Biochemist: The target is a DUF1801 domain-containing protein from a Flavobacteriales bacterium: MLRTMPGTKPEGRPAVEAWITRVKPELQPIAYCIDALILEALPDVVCTVKWNVPFYGLRGQGWIVSVNAFNAHVKLLFFDGPKLTPTLPVGKGNNAIDYRSLEDVDEKQVKAWLKQAEKLPGWLKVEQGM

The starting nanobody, numbered sequentially along its chain, is: QVQLVETGGGSVQAGDSLTLSCAASERIENFDILGWYRQVPGKEREPVAALFKFGDFTNYADSVEGRFTISRDNAKNTMYLRMSSLKPEDTAVYYCAALSRDSEDLDFDYWGQGTQVTVSS

Predicted starting complex, target first:
Amino acid sequence: MLRTMPGTKPEGRPAVEAWITRVKPELQPIAYCIDALILEALPDVVCTVKWNVPFYGLRGQGWIVSVNAFNAHVKLLFFDGPKLTPTLPVGKGNNAIDYRSLEDVDEKQVKAWLKQAEKLPGWLKVEQGM
Amino acid sequence: QVQLVETGGGSVQAGDSLTLSCAASERIENFDILGWYRQVPGKEREPVAALFKFGDFTNYADSVEGRFTISRDNAKNTMYLRMSSLKPEDTAVYYCAALSRDSEDLDFDYWGQGTQVTVSS
């Protein structure tokens, strides 16, 4: 009998993966890339899809980012975005960045913003879990 | 205690438009997310539209995108769902919902009692 592998997928993975498959094909590479960067930068992240939007959060803390897909871009939104450096380029209070092609994704910058946001309260509370 | 009351439901023909209203007992700008859900008997509630305070943006279920518009009027303390190009598959009970900044999780705290929308072919 094989035991469950350590490091199995973070909570909420089926819902987020299903959501990505419903994103327009031309934007799917961006959605996959952003999802992977979040998982890499926040190894204990939990995920859910609410209101047709993926949310990523940390147990005992709050929701850190959300990802949304529009007609021609993918938006990465940080709930504490106004507190991050360098200033995010779009959104109310400079809390988001829009990606129109995979080439636009600066992996180091995304991870740097995520590591800053990891230290901030986030939005609401993520259930401590089981 | 926040109360939400839906109005504007009714019976219409396919292709018609209908606007639902949701009046709140406290200021709607105090909510972080406002939303509409719908439920067909025997099925789970499904999200229809949401309005996010953070990004000042809206999101829609794939089945209604391009046809439905969520909006709010802070002065009237009311949110709306404008539904156009209605189809028989839009027949459901529609609920408005709100998530406050006092919420302890990522689920709506407050729900209306629902309003029936029936679309005949």
């Amino acid at each position: 009998m094989l035991r469950t592998m350590p490091g199995t997928k973070p909570e909420g993975r089926p819902a987020v993966e299903a959501w990505i498959t419903r994103v327009k094909p031309e934007l799917q590479p961006i959605a996959y890339c952003i999802d992977a960067l979040i998982l890499e930068a926040l190894p204990d992240v939990v995920c859910t899809v609410k209101w047709n939007v993926p949310f990523y959060g940390l147990r005992g803390q709050g929701w850190i980012v959300s990802v949304n897909a529009f007609n021609a871009h993918v938006k990465l939104l940080f709930f504490d975005g106004p507190k991050l450096t360098p200033t995010l380029p779009v959104g109310k209070g400079n809390n988001a960045i829009d990606y129109r092609s995979l080439e636009d994704v600066d992996e180091k910058q995304v991870k740097a913003w995520l590591k800053q946001a990891e230290k901030l309260p986030g939005w609401l509370k993520v259930e401590q879990g089981m | 205690q926040v109360q939400l009351v839906e109005t504007g439901g009714g019976s219409v023909q396919a292709g018609d438009s209908l606007t639902l209203s949701c009046a709140a007992s406290e200021r709607i700008e105090n909510f972080d997310i406002l939303g509409w859900y719908r439920q067909v008997p025997g099925k789970e509630r499904e999200p229809v539209a949401a309005l996010f305070k953070f990004g000042d943006f809206t999101n829609y279920a794939d089945s209604v995108e391009g046809r439905f518009t969520i909006s709010r009027d802070n002065a009237k303390n009311t949110m709306y769902l404008r539904m156009s190009s209605l189809k028989p598959e839009d027949t459901a009970v529609y609920y408005c919902a709100a998530l406050s900044r006092d919420s302890e999780d990522l689920d709506f705290d407050y729900w209306g009692q629902g309003t029936q929308v029936t679309v005949s072919s």

Structural biologist: All structures and binding changes here are computed predictions, unconfirmed by measurement.

Biochemist: Rank the nanobody swap E104->L against the parent, meaning the best design so far. Which is predicted to bind more strongly?

Structural biologist: Neither; they look about equivalent. This CDR3 swap trades an acid for a hydrophobic side chain, but neither design settles into a reliable pose. The starting sequence stays the parent.

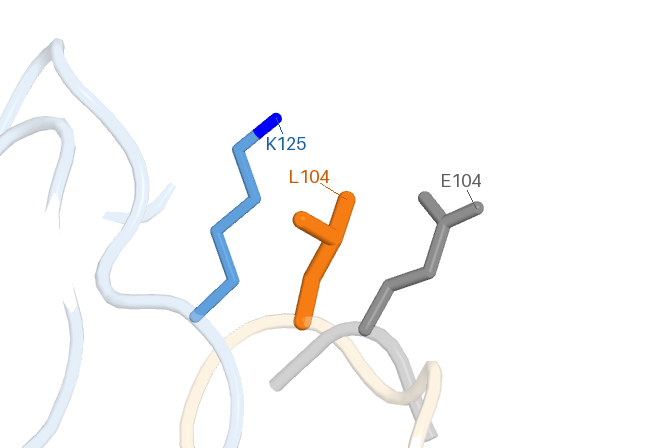
E104->L near target K125, with the old side chain gray, the new one orange and target residues blue. These views use one predicted model apiece and draw its polar contacts as dashes; some don't hold up in repeat predictions, and the text doesn't count them.

Biochemist: Is N59->I expected to bind less well than the parent?

Structural biologist: Yes, weaker binding is predicted. Isoleucine removes a hydrogen-bonding amide from CDR2, though with both poses uncertain, I can't name a lost contact.

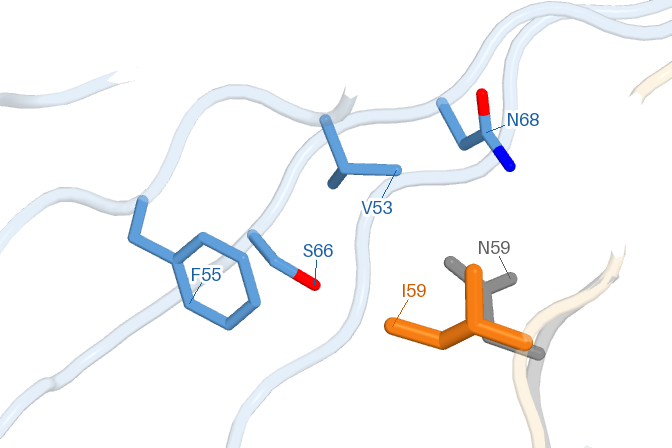
N59->I near target V53, F55, S66 and N68, with the old binder laid onto the new pose.

Biochemist: Is L99->F worth pursuing for binding?

Structural biologist: No, it is predicted to bind worse. It puts a bulkier, aromatic side chain in CDR3, but neither design docks convincingly enough to show why that hurts.

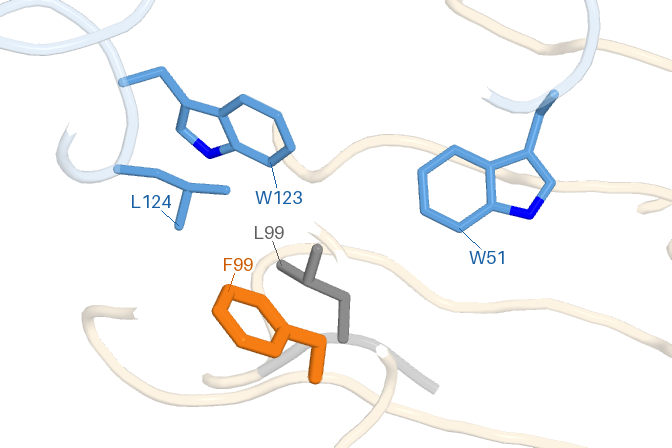
L99->F near target W51, W123 and L124.

Biochemist: Good or bad for predicted binding: L106->M?

Structural biologist: Good, and it becomes the parent. A well-defined pose now emerges, with M106 in CDR3 lying against the target's K50, W51, F55, W63 and W123. Methionine is unbranched and flexible, so it probably fits among those rings better than leucine.

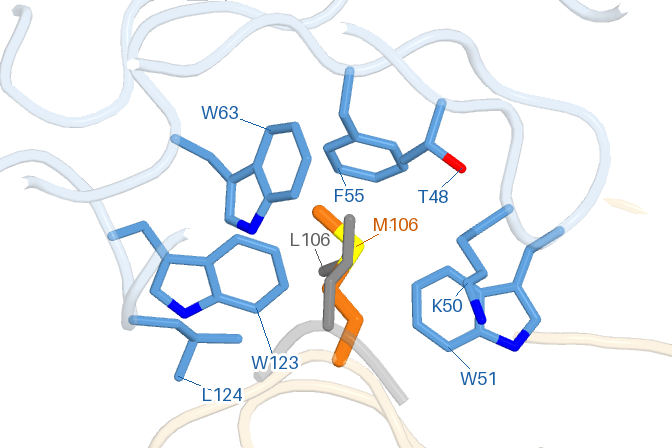
L106->M among target K50, W51, F55, W63 and W123.

Biochemist: How does F54->M rank against this parent?

Structural biologist: The parent is predicted to bind far more strongly. Its F54, in CDR2, rests on the target's F79 and W123 and forms a backbone hydrogen bond to target N95. With methionine the pose becomes uncertain, suggesting that this spot needs a broad, rigid ring.

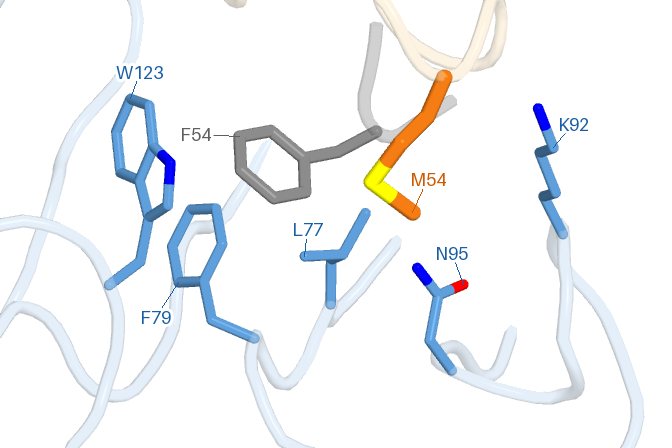
F54->M near target L77, F79, N95 and W123.

Biochemist: Would you expect F108->L to weaken binding?

Structural biologist: No, comparable binding is expected, and the parent stays. F108 in CDR3 leans on target W51, while leucine makes no lasting contact. That particular packing seems dispensable.

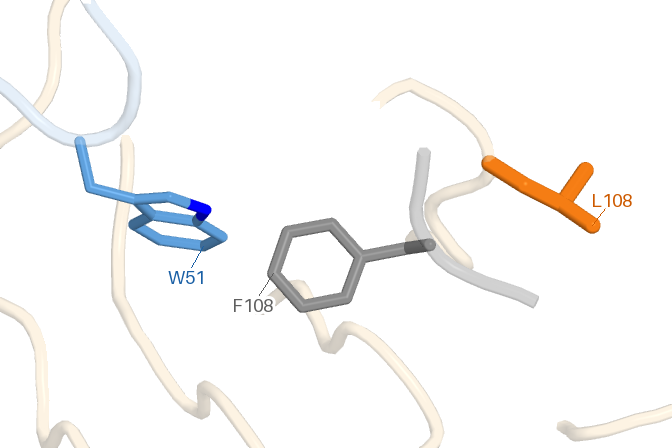
F108->L beside target W51.

Biochemist: Is the D105->G variant worth pursuing?

Structural biologist: No, its predicted binding is worse. D105 in CDR3 sits near target E127, so removing its negative charge might seem helpful, yet the model loses its clear pose. Glycine may leave the loop too floppy.

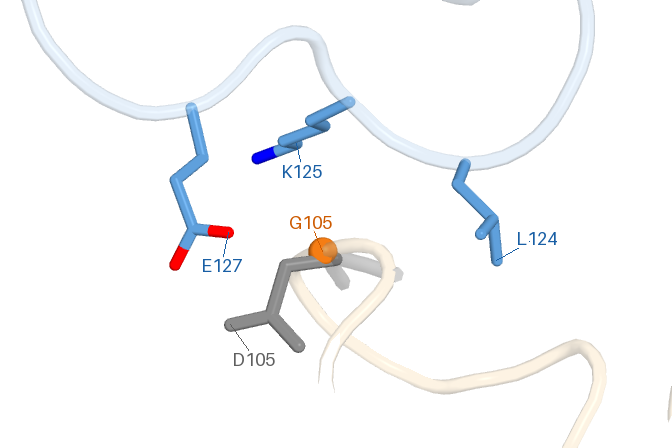
D105->G near target L124, K125 and E127, with the variant laid onto the earlier design's pose.

Biochemist: Good or bad: D32->L?

Structural biologist: Very bad, by prediction. D32 in CDR1 both hydrogen-bonds to target W123 and packs against it. Leucine can't form that side-chain bond, and no dependable pose remains. Even beside an aromatic residue, a polar partner can evidently matter.

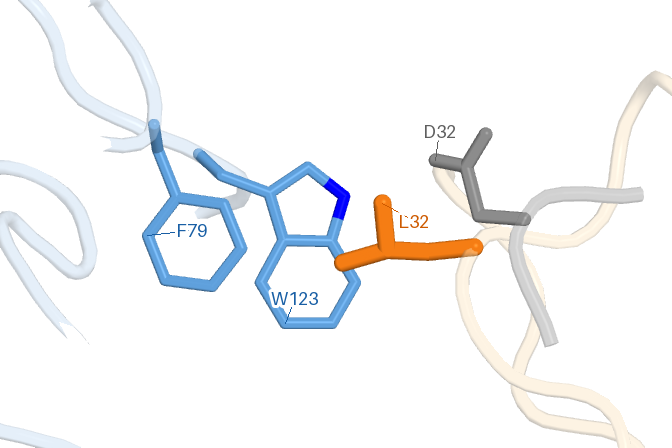
D32->L near target F79 and W123.

Biochemist: Which ranks higher, L99->Q or the parent?

Structural biologist: The parent, with far stronger predicted binding. Its L99 lies against target W123, whereas the glutamine variant has no settled placement. A polar amide is probably a poor replacement for leucine's nonpolar shape there.

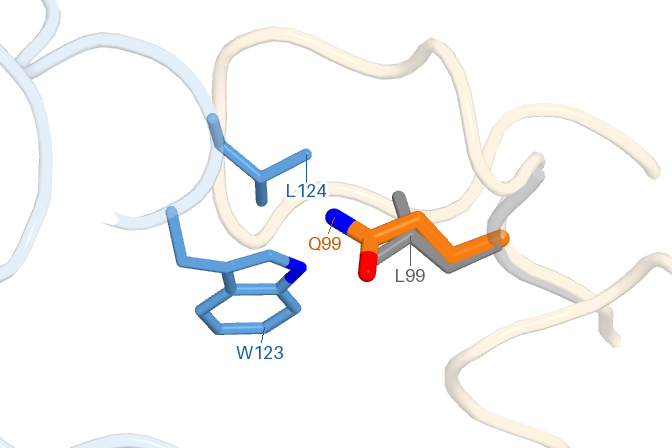
L99->Q near target W123 and L124, with the variant laid onto the earlier design's pose.

Biochemist: Is weaker binding predicted for K53->L?

Structural biologist: No, far better binding is predicted, and this becomes the parent. K53 in CDR2 has no consistent target contact. L53 makes a backbone hydrogen bond to target K92, while the nanobody's A50 loses its packing on target W51. A backbone bond doesn't require leucine, so the contacts explain little. Removing a positive charge near K92 may help.

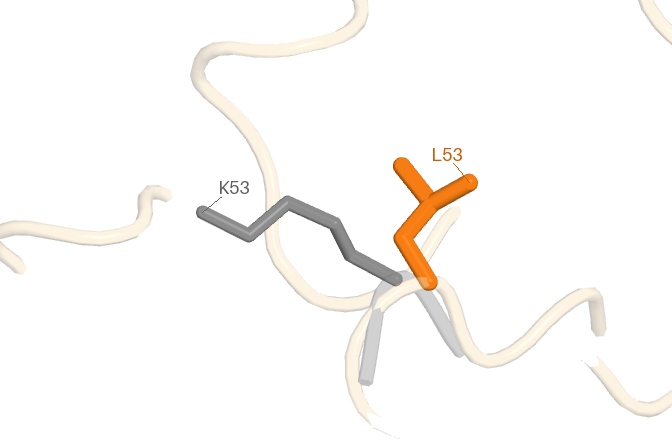
K53->L, with no target residue close enough to be drawn.

Biochemist: Is F54->L worth taking further?

Structural biologist: No, it is modelled to bind worse. In this parent, F54 reaches the target's F55, L77, F79 and W123. Leucine keeps F79, W123 and the backbone bond to N95, but loses F55 and L77. The nanobody's F52 and F57 gain contacts with target F55 and V53, respectively, apparently without making up for the missing ring.

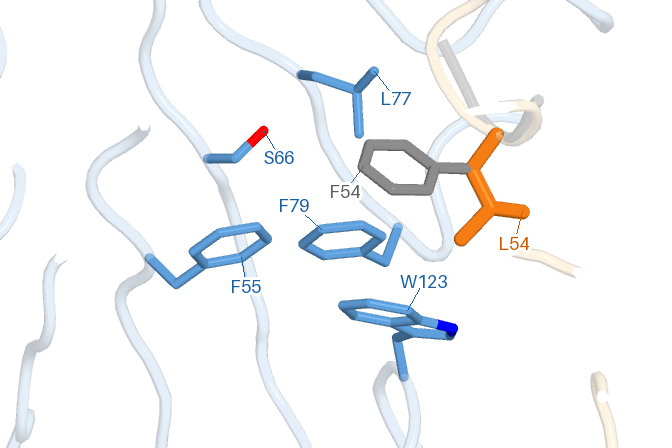
F54->L among target F55, L77, F79 and W123.

Biochemist: Is L99->I good or bad for binding?

Structural biologist: Bad, with a large predicted loss. Leucine packs against target W123, but its isomer leaves the docking unresolved. Isoleucine branches closer to the backbone, so shape seems to matter beyond hydrophobicity.

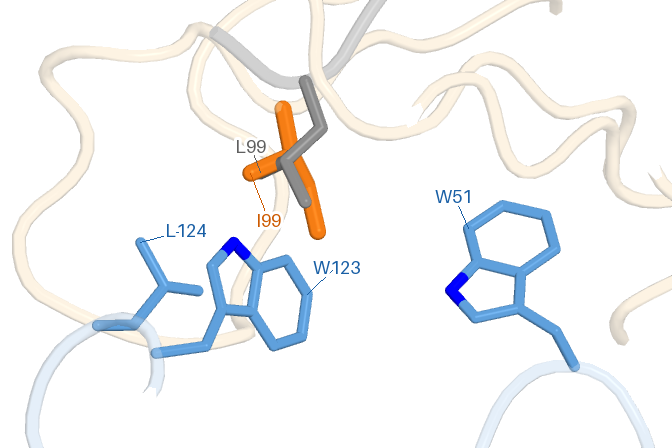
L99->I near target W51, W123 and L124.

Biochemist: Rank F57->I against the parent.

Structural biologist: The parent is predicted to be far stronger. Both side chains touch target F70 from CDR2, and the nanobody's A50 even regains target W51, so the contacts don't explain the drop. Perhaps F70 pairs better with another aromatic ring.

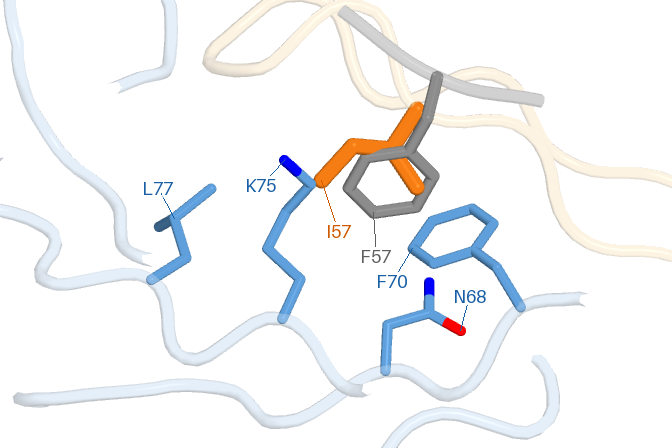
F57->I near target N68, F70, K75 and L77.

Biochemist: Is L99->V predicted to bind less well?

Structural biologist: Yes, much weaker binding is expected. Valine loses leucine's packing on target W123 and only grazes L124, and the pose shifts. Together with phenylalanine, glutamine and isoleucine, this suggests a site particular about both size and shape.

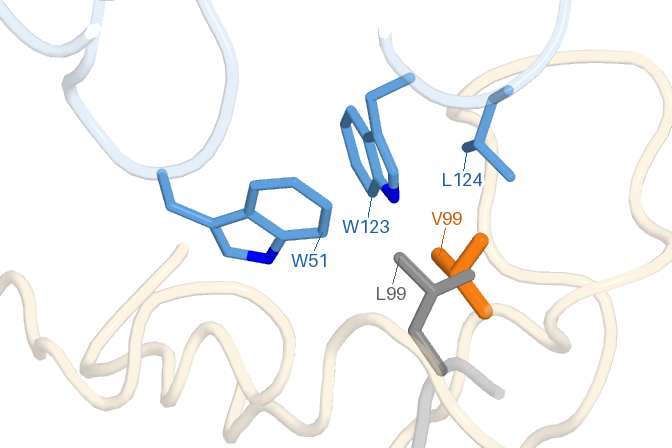
L99->V near target W51, W123 and L124.

Biochemist: Is D105->K worth pursuing?

Structural biologist: Yes, it is predicted to bind better and becomes the parent. D105 now only brushes target L124, while lysine lightly touches both L124 and E127. The nanobody's F57 gains target N68, and its L99 moves from W123 to W51 and L124. A positive charge plausibly suits E127, and unlike glycine, lysine adds no backbone freedom. The contact is faint, though, so the repacking may contribute too.

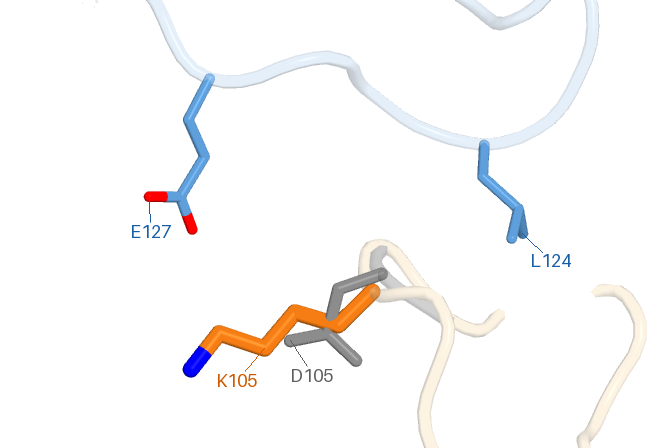
D105->K near target L124 and E127.

Biochemist: Good or bad: F54->V?

Structural biologist: Very bad, in the predictions. Valine holds on to the target's F79, W123 and N95 but gives up F55 and L77, probably because it is too short. Elsewhere, the nanobody's F52 gains target F55, N59 gains V53, and L99 returns from W51 to W123, without rescuing the variant.

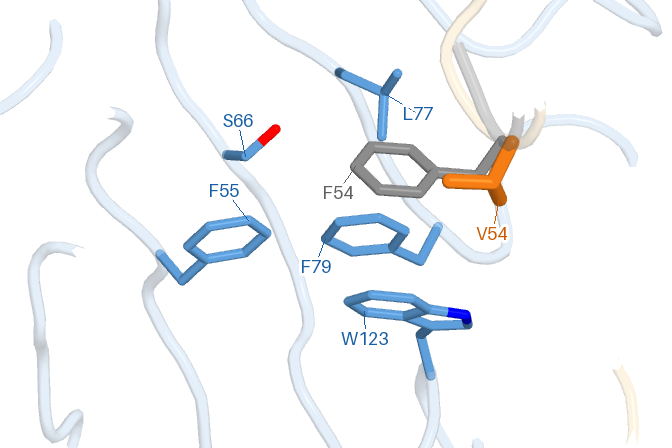
F54->V among target F55, L77, F79 and W123.

Biochemist: Which looks stronger, F54->W or the parent?

Structural biologist: Neither; their predicted binding is about equal, so F54 stays. Tryptophan preserves packing on the target's F55, L77, F79 and W123, plus the backbone bond to N95. The framework residue Y37 loses its hydrogen bond to target W51, and L99 and M106 lose target L124. An aromatic ring seems to be the requirement, with no net benefit from a larger one.

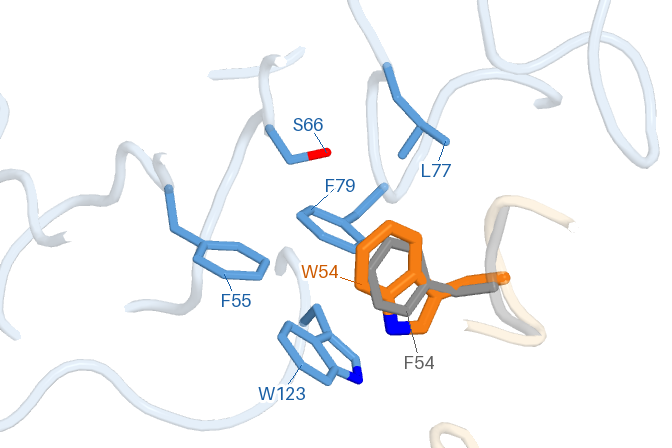
F54->W among target F55, L77, F79 and W123.

Biochemist: Would D107->N be expected to bind less well than the parent?

Structural biologist: No, comparable binding is predicted, and D107 stays. Its salt bridge from CDR3 to target K50 becomes a hydrogen bond, and the nanobody's L53 loses its backbone bond to target K92. A neutral polar partner appears sufficient for K50.

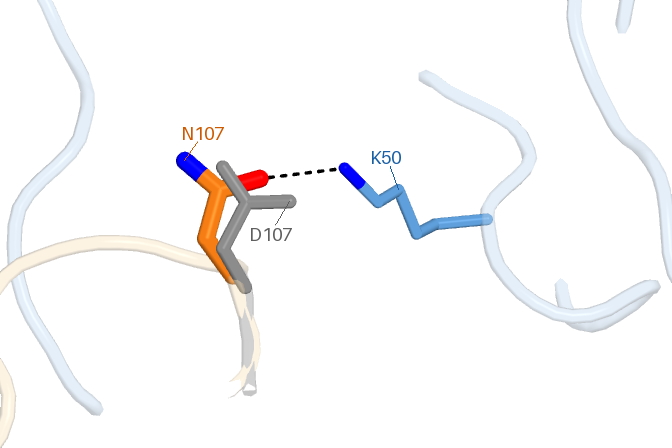
D107->N beside target K50.

Biochemist: Which design is best overall?

Structural biologist: The one carrying K53->L/D105->K/L106->M. It has a confidently modelled interface and far better predicted binding than the start: QVQLVETGGGSVQAGDSLTLSCAASERIENFDILGWYRQVPGKEREPVAALFLFGDFTNYADSVEGRFTISRDNAKNTMYLRMSSLKPEDTAVYYCAALSRDSEKMDFDYWGQGTQVTVSS

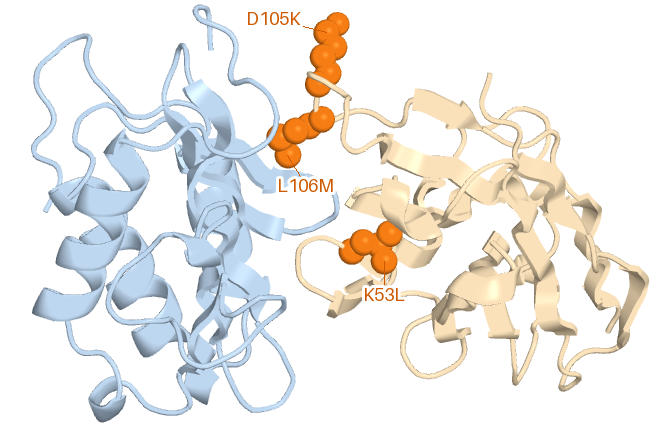
The final complex, with the target pale blue, the binder pale orange and the side chains that differ from the start as orange spheres.

Biochemist: So what does this target want from a binder?

Structural biologist: The predictions favor close, shape-matched packing on its aromatic surface around W51, F55, F79 and W123. On the nanobody, that means flexible methionine at 106, phenylalanine or tryptophan at 54, phenylalanine at 57 by target F70, and specifically leucine at 99.

They also favor keeping the polar D32 for target W123 and, less clearly, N59, which in the final model hydrogen-bonds to target N68 and the backbone of W51 and N52. For charge, they prefer leucine to lysine at 53, near target K92, and lysine to aspartate at 105, near target E127. Positions 104, 107 and 108 tolerate the swaps tried.

The changes they disfavor are nonaromatic replacements at 54 or 57, reshaping 99, glycine at 105, and trading the hydrogen-bonding side chains at 32 or 59 for hydrophobic ones.